Interviewer: What chemical problem does this site on the Cytophaga outer membrane protein beta-barrel domain-containing protein pose?

Designer: It mixes aromatic and aliphatic surfaces with acidic and basic side chains. A binder has to cover the nonpolar patches while giving nearby charges either a partner or access to water.

Interviewer: The target sequence is: MKKLSIVLTCILGIVISVQAQKGYFGFRVGAANPNYYGSDFSDAKSASSISPIWTPTAGFYINSEISDYFWIKTEFNYVNRGYTHKEAGKTLKTNYYCIDVYPVTPAFHYKGAQIFAGPSVTLLVASNRDTLIGGEVKKIADNKLDGINRYDIGIMAGVEYEFNFGLNIGVRMVRGFTSLYEPVNSIQTQWFNQTYLFTLGYSIGKKPESK

The starting minibinder, 94 residues long, is: DILEIDITLKKVKRKGKDRLVITIVTNEGDQGWVVIPFNAPDGELTYLLVNKLKVISKELKMKDAKEIAKKVLEEVKKMKKDGKPKPLTVKVEN

Computed backbone of the complex, before any changes:
Amino acid sequence: MKKLSIVLTCILGIVISVQAQKGYFGFRVGAANPNYYGSDFSDAKSASSISPIWTPTAGFYINSEISDYFWIKTEFNYVNRGYTHKEAGKTLKTNYYCIDVYPVTPAFHYKGAQIFAGPSVTLLVASNRDTLIGGEVKKIADNKLDGINRYDIGIMAGVEYEFNFGLNIGVRMVRGFTSLYEPVNSIQTQWFNQTYLFTLGYSIGKKPESK
Amino acid sequence: DILEIDITLKKVKRKGKDRLVITIVTNEGDQGWVVIPFNAPDGELTYLLVNKLKVISKELKMKDAKEIAKKVLEEVKKMKKDGKPKPLTVKVEN
Repeated sequence: MKKLSIVLTCILGIVISVQAQKGYFGFRVGAANPNYYGSDFSDAKSASSISPIWTPTAGFYINSEISDYFWIKTEFNYVNRGYTHKEAGKTLKTNYYCIDVYPVTPAFHYKGAQIFAGPSVTLLVASNRDTLIGGEVKKIADNKLDGINRYDIGIMAGVEYEFNFGLNIGVRMVRGFTSLYEPVNSIQTQWFNQTYLFTLGYSIGKKPESK
Repeated sequence: DILEIDITLKKVKRKGKDRLVITIVTNEGDQGWVVIPFNAPDGELTYLLVNKLKVISKELKMKDAKEIAKKVLEEVKKMKKDGKPKPLTVKVEN
């Protein structure tokens, strides 16, 4: 009874929230190209073979029409981040499995086109590192998160076009301001996330003949 | 088991200033970088390197981390004299 009541209360809260604003719930999938910036990253990249990777992203969102030209977006995305590092005869592929939250994103809206920017919060939930020998995975460093920040505060900005029937395409950049590495005493490594997302989404219940 | 630690040293110039980049990779999939000014004091290099080694490999004993840092410092001194450093491989009983 208590678990059912909690579920019903959550469902009611969601329905009331959607009813209180002109909102469109949707899903998205896409490709991420995680990159990095910062003075320490630049030096490391100059001295090492560090290459970007292409990773999946998927999530859901609520786009709220506040007025004809002003929308607010709220989004929850899974974003895989990482890189490939070749050193000393080894190839190491690092994956960081992240949840990105874009809690309040102001958007300018015009006839299906949007330009938007807002805060981002990234939560690092897991990691692995694979060593490739002869095309096969030989060694795994699972959930090796020591010295890695579990939290990244940043900004997100992008553009999106949504067709009348609810399909949308988008490009966005997420720029983190929290170093990938935890500080050591007073020493803070300058190595930050900058991730490009290329997305395909679908908004549920969109009516193409809106007048 | 034997922890194998591969260490590569490289001088990198950025905005007219020389930087020392120390790249660390282990046989257990650990990796890390130490980036400092090329002419940083030996104590600063040692401190940062020991700390990074302990962060990337929790199982590495402090004694062993300090010994590795000593070997790296010796190679850095050679690098400052002769120009081209040799990569280091250090094996530690774990």

How do they meet?

Designer: Every structure and effect here comes from computed prediction, not measurement. Three binder strands and a helix form most of the interface. Binder Trp33 nestles among target Ala44, Ile50, Tyr83, His85 and Trp191, while binder Arg14 and Arg19 pair with target Asp43.

Interviewer: What do L48F and I56A do in the binder's helix?

Designer: They are predicted to diminish binding sharply. Leu48 rests against target Ile187, and Ile56 grazes target Lys144. With one enlarged and the other trimmed, the candidate has no reliable placement, so contacts cannot show which is responsible. The start remains the working design.

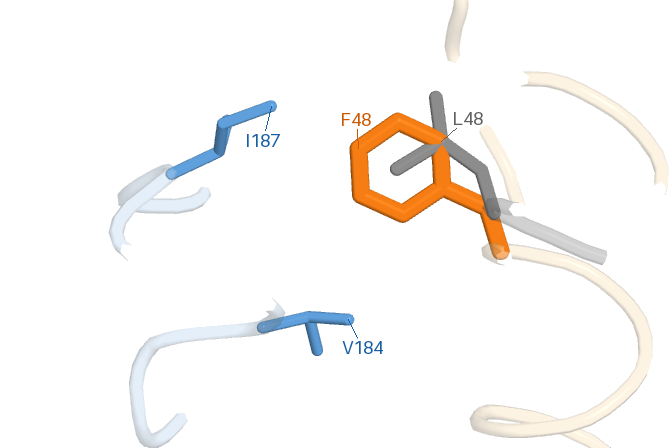
L48F is shown with the old side chain in gray, the new in orange, and target Val184 and Ile187 in blue. These views use one predicted model apiece and draw its polar contacts as dashes; the text follows the consensus of the predictions, so the two can differ.

Interviewer: What about T23I in the second strand, with V55N in the helix?

Designer: That candidate comes out ahead in the prediction. Ile23 gives up threonine's hydrogen bond to target Ser48 but lies against target Ala47, Ser48 and Glu87. Asn55 settles against target Asp146 and Gly147, which valine only brushes. Closer packing at either position could explain the gain, and both replacements carry forward.

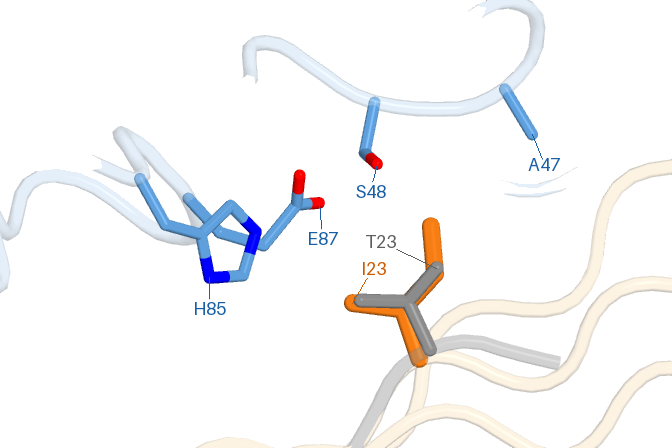
T23I is shown with target Ala47, Ser48, His85 and Glu87.

Interviewer: And K10Y, in the first strand?

Designer: The modelled interaction gets much weaker. Lys10 touches target Ala47 and hydrogen-bonds to its backbone, whereas the tyrosine version has no dependable docking. A rigid ring probably cannot reproduce the reach of that flexible amine, so lysine stays.

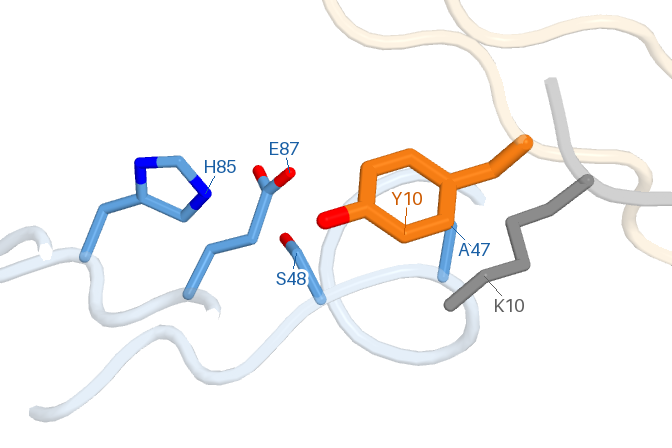
K10Y appears alongside target Ala47, Ser48, His85 and Glu87.

Interviewer: How do the helix replacements N51M and N55K fare?

Designer: They are predicted to destabilize the complex greatly. Met51 keeps little of asparagine's contact with target Val184. Lys55 leaves target Asp146 and Gly147 for a salt bridge with target Glu182, and binder Tyr47 and Leu48 also lose target Val184. The new charge pair apparently cannot repay the lost packing, and neither replacement is kept.

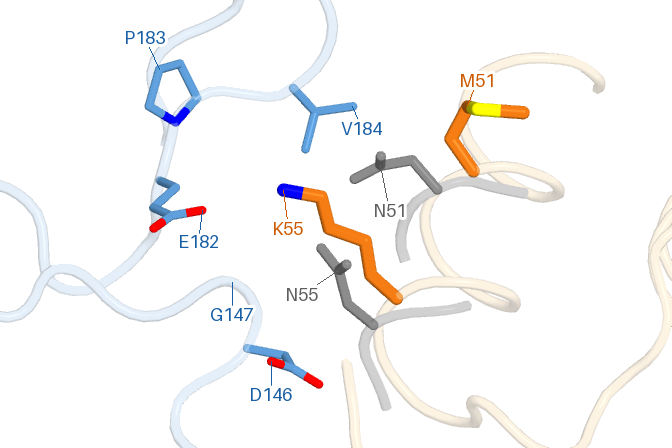
N55K and N51M are drawn with target Asp146, Gly147, Glu182, Pro183 and Val184.

Interviewer: Suppose I23Y comes with V35W, in the third strand.

Designer: This candidate falls far behind in the prediction and is dropped. Ile23 fits against target Ala47, Ser48 and Glu87, and Val35 against target Asp40 and Asp43. Two large rings may overcrowd that face, though the resulting arrangement is too uncertain to show it.

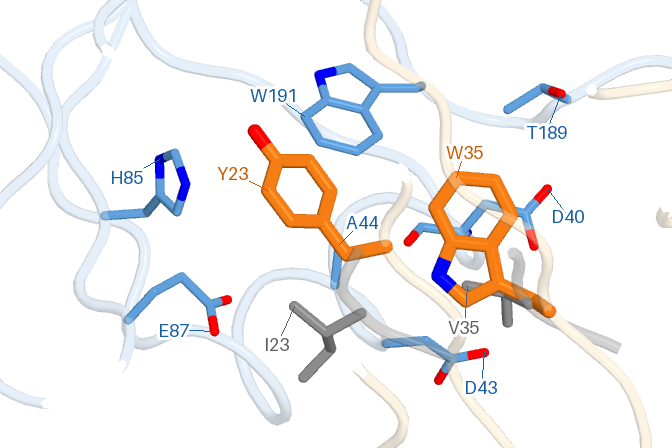
V35W and I23Y are shown with target residues including Asp40, Asp43, His85 and Glu87.

Interviewer: What does V35K do alone?

Designer: It is predicted to diminish binding severely, so valine stays. Lysine might seem a natural partner for target Asp40 and Asp43, which Val35 touches, yet no convincing complex emerges. The position may need valine's compact, strand-favoring shape more than a complementary charge.

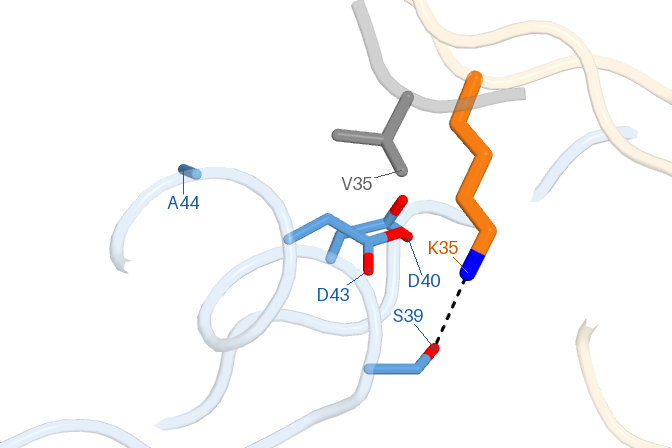
V35K is pictured with target Ser39, Asp40, Asp43 and Ala44.

Interviewer: How about Y47L in the helix and S57D in the loop after it?

Designer: Together they are predicted to boost binding, and both enter the working design. Leu47 preserves tyrosine's contacts with target Val184 and Asn185 using a smaller side chain. Asp57 just reaches target Lys144, whereas serine has no consistent partner. Elsewhere, binder Asp30 gains a salt bridge to target Arg129, and binder Thr8 loses its hydrogen bond to target Glu87. Either replacement could account for the benefit.

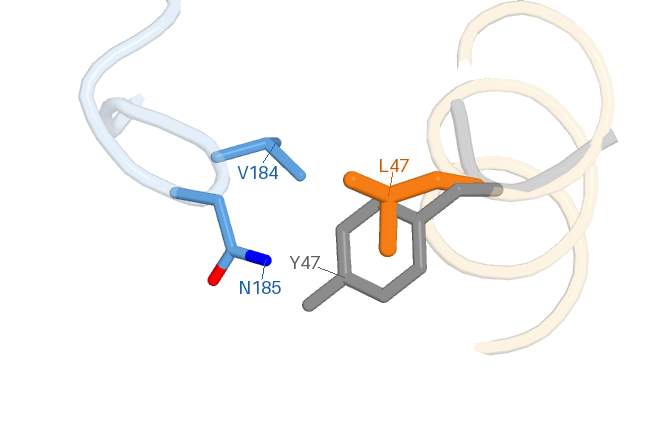
Y47L is shown beside target Val184 and Asn185.

Interviewer: What happens with the reversions I23T and L47Y?

Designer: The candidate is predicted to bind far more weakly. Thr23 regains its hydrogen bond to target Ser48, and Tyr47 its bond to target Asn185, but they lose their respective contacts with target Ala47 and Val184. Binder Arg19 and Asp30 each lose a salt bridge too. This suggests that nonpolar packing outweighs a hydroxyl's hydrogen bond at one or both positions, so Ile23 and Leu47 remain.

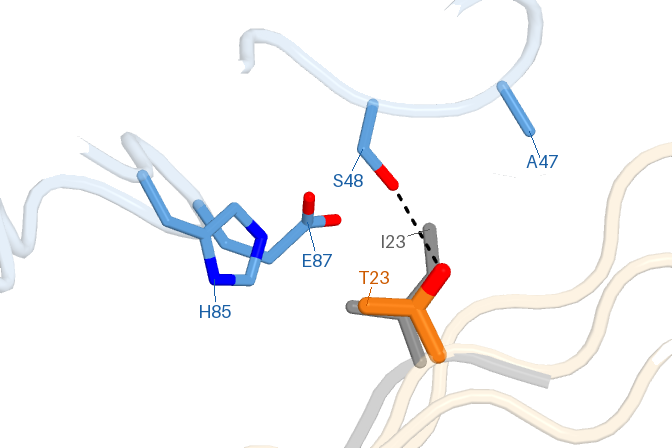
I23T appears with target Ala47, Ser48, His85 and Glu87.

Interviewer: And R19K in the second strand, with E44W in the helix?

Designer: The modelled interaction weakens greatly, and the pair is discarded. Arg19 bridges target Asp40 and Asp43, while lysine reaches only Asp43. Trp44 touches target Ile187, as glutamate does. Arginine's broad guanidinium group may be better at spanning neighboring carboxylates, although the tryptophan could also contribute to the loss.

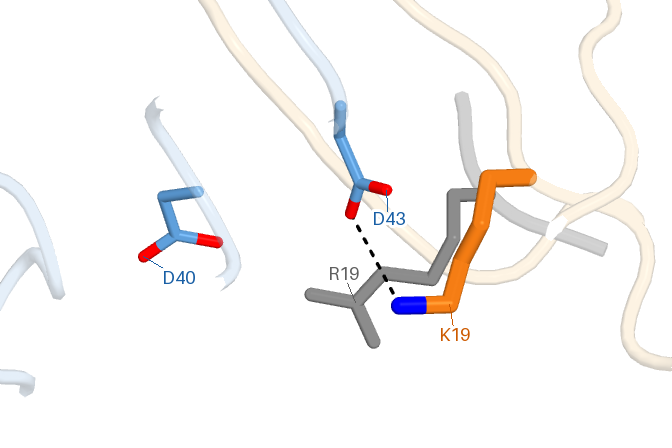
R19K is drawn with target Asp40 and Asp43.

Interviewer: What does Q31D do in the third strand?

Designer: It is predicted to stabilize the complex. Gln31 hydrogen-bonds to target Tyr83, His85 and Thr94 and leans on target Arg129. Aspartate gives up the Thr94 bond, keeps the other two, and forms a salt bridge with that arginine. As the only replacement, it earns the credit, probably by pairing a charge while preserving much of the polar network. Asp31 joins the working design.

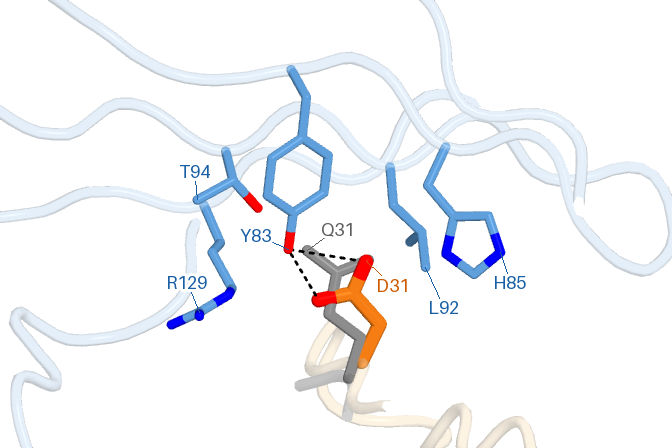
Q31D is shown among target Tyr83, His85, Leu92, Thr94 and Arg129.

Interviewer: Consider V21A in the second strand and K58E in the loop after the helix.

Designer: They come out far behind in the prediction and are set aside. Val21 sits against target Asp43 and Ala47, but alanine only skims Ala47. Glu58 makes hydrogen bonds involving the backbone, yet replaces lysine's salt bridge to target Asp146 with a negative charge near both Asp146 and Glu182. Lost packing and repulsion are both plausible causes.

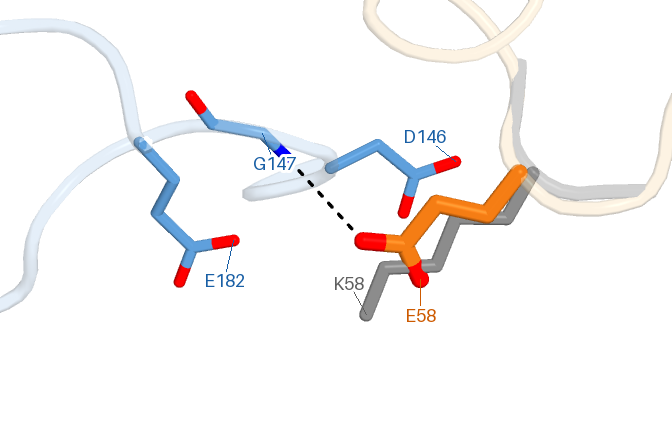
K58E is shown with target Asp146, Gly147 and Glu182, with the old binder overlaid on the new pose.

Interviewer: What about N39K, in a binder loop, with N51H?

Designer: Predicted binding is much weaker, so neither is adopted. Asn39 has no lasting target contact, and Asn51 touches target Val184. The candidate cannot be placed with confidence, and the contacts leave the loss unexplained.

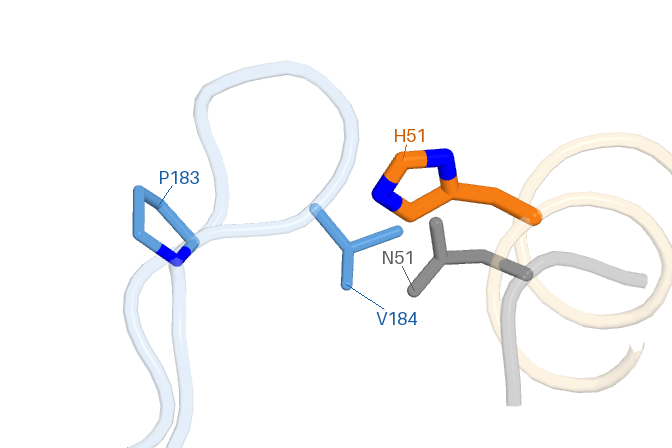
N51H appears beside target Pro183 and Val184.

Interviewer: And V21Y with N55K?

Designer: That pair is predicted to destabilize the complex severely, and the working design stands. Val21 meets target Asp43 and Ala47, and Asn55 meets target Asp146, but their replacements yield no trustworthy arrangement. Tyrosine may be too bulky here, though Lys55 also features in an earlier losing pair.

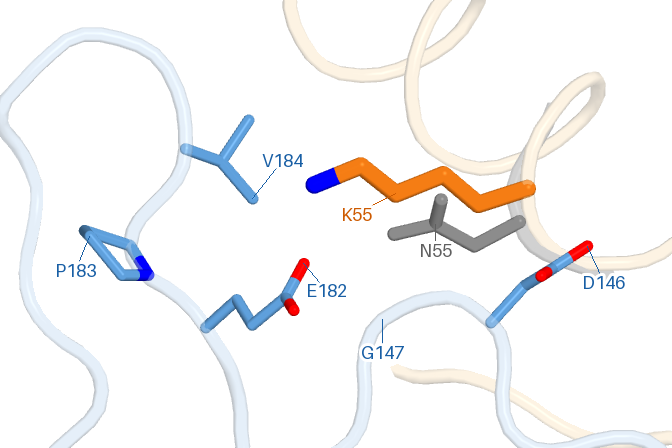
N55K is pictured with target Asp146, Gly147, Glu182, Pro183 and Val184.

Interviewer: What if N51H comes with the loop replacement K61S?

Designer: Predicted binding is essentially unchanged, and neither is retained. His51 touches target Val184 as asparagine does, and binder position 61 has no regular partner either way. Histidine can thus be tolerated, which points to N39K, or its combination with histidine, in the earlier loss.

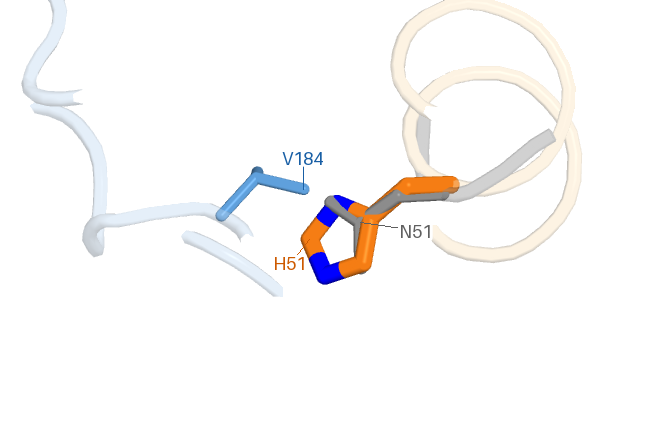
N51H is drawn with target Val184.

Interviewer: How do E28D, in a loop, and N55A fare?

Designer: They come out about level in the prediction, leaving the working design as it is. Asp28 trades glancing contacts with target Ala141 and Lys144 for one with target Lys139. Ala55 still rests on target Asp146, suggesting that asparagine's amide is dispensable.

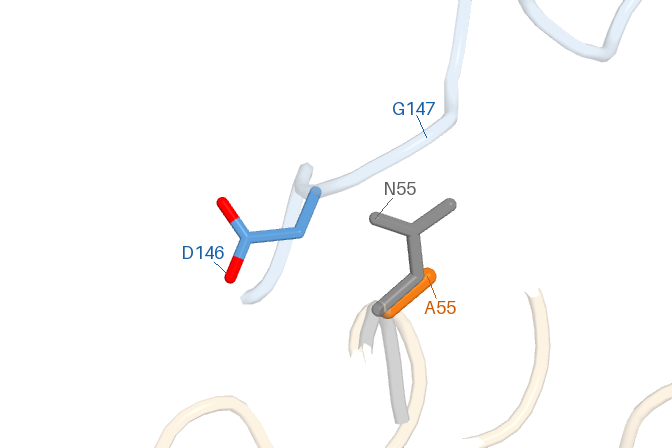
N55A is shown with target Asp146 and Gly147.

Interviewer: And V21I with L48I?

Designer: The modelled interaction gets far weaker, so both are left out. Ile21 still meets target Asp43 and Ala47, and Ile48 still meets target Val184 and Ile187. However, binder Val12 loses target Asp43 and Ala47, and binder Arg19 lies less closely against that aspartate. An extra carbon or a shifted branch may disturb the neighbors' fit.

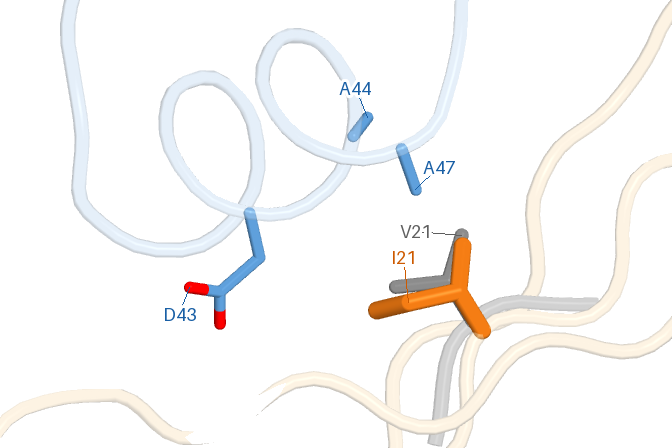
V21I appears with target Asp43, Ala44 and Ala47.

Interviewer: Which design is best overall?

Designer: The one carrying T23I, Q31D, Y47L, V55N and S57D, which is predicted to bind far more tightly than the start, with a confidently modelled interface.

Its sequence is: DILEIDITLKKVKRKGKDRLVIIIVTNEGDDGWVVIPFNAPDGELTLLLVNKLKNIDKELKMKDAKEIAKKVLEEVKKMKKDGKPKPLTVKVEN

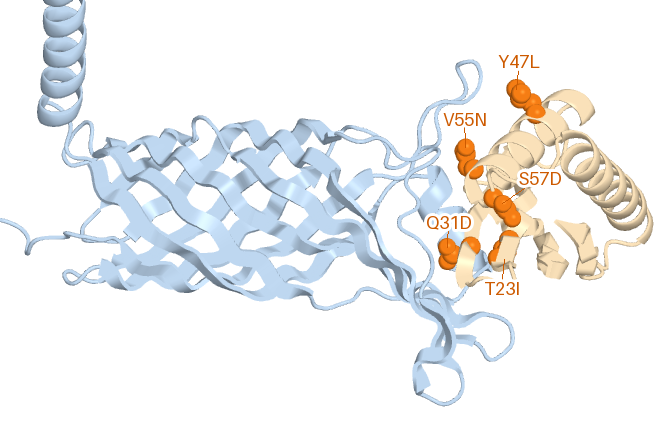
The final complex shows the target in pale blue and the binder in pale orange, with side chains that differ from the start as orange spheres.

Interviewer: What does this target want from a binder?

Designer: The predictions favor aliphatic packing bordered by matched charges. On the binder's strands, that means Val21, Ile23 and Val35 against the target surface around Asp43 and Ala47, Lys10 reaching the target backbone, and Asp31 pairing with target Arg129. The evidence is most direct for Lys10, Asp31 and Val35, whose positions are varied alone. Binder Trp33 and Arg14 keep their aromatic and acidic partners, though neither is varied.

Paired replacements support binder Leu47 and Leu48 near target Val184, binder Arg19 across target Asp40 and Asp43, and binder Lys58 beside target Asp146. Binder positions 51 and 55 allow some variation, although both candidates with Lys55 fall behind. The predictions argue against large rings at binder positions 10, 21, 23 and 35, an acid at 58, and lysine at 35 despite the acids nearby. At binder positions 21 and 48, even small changes of shape call for caution.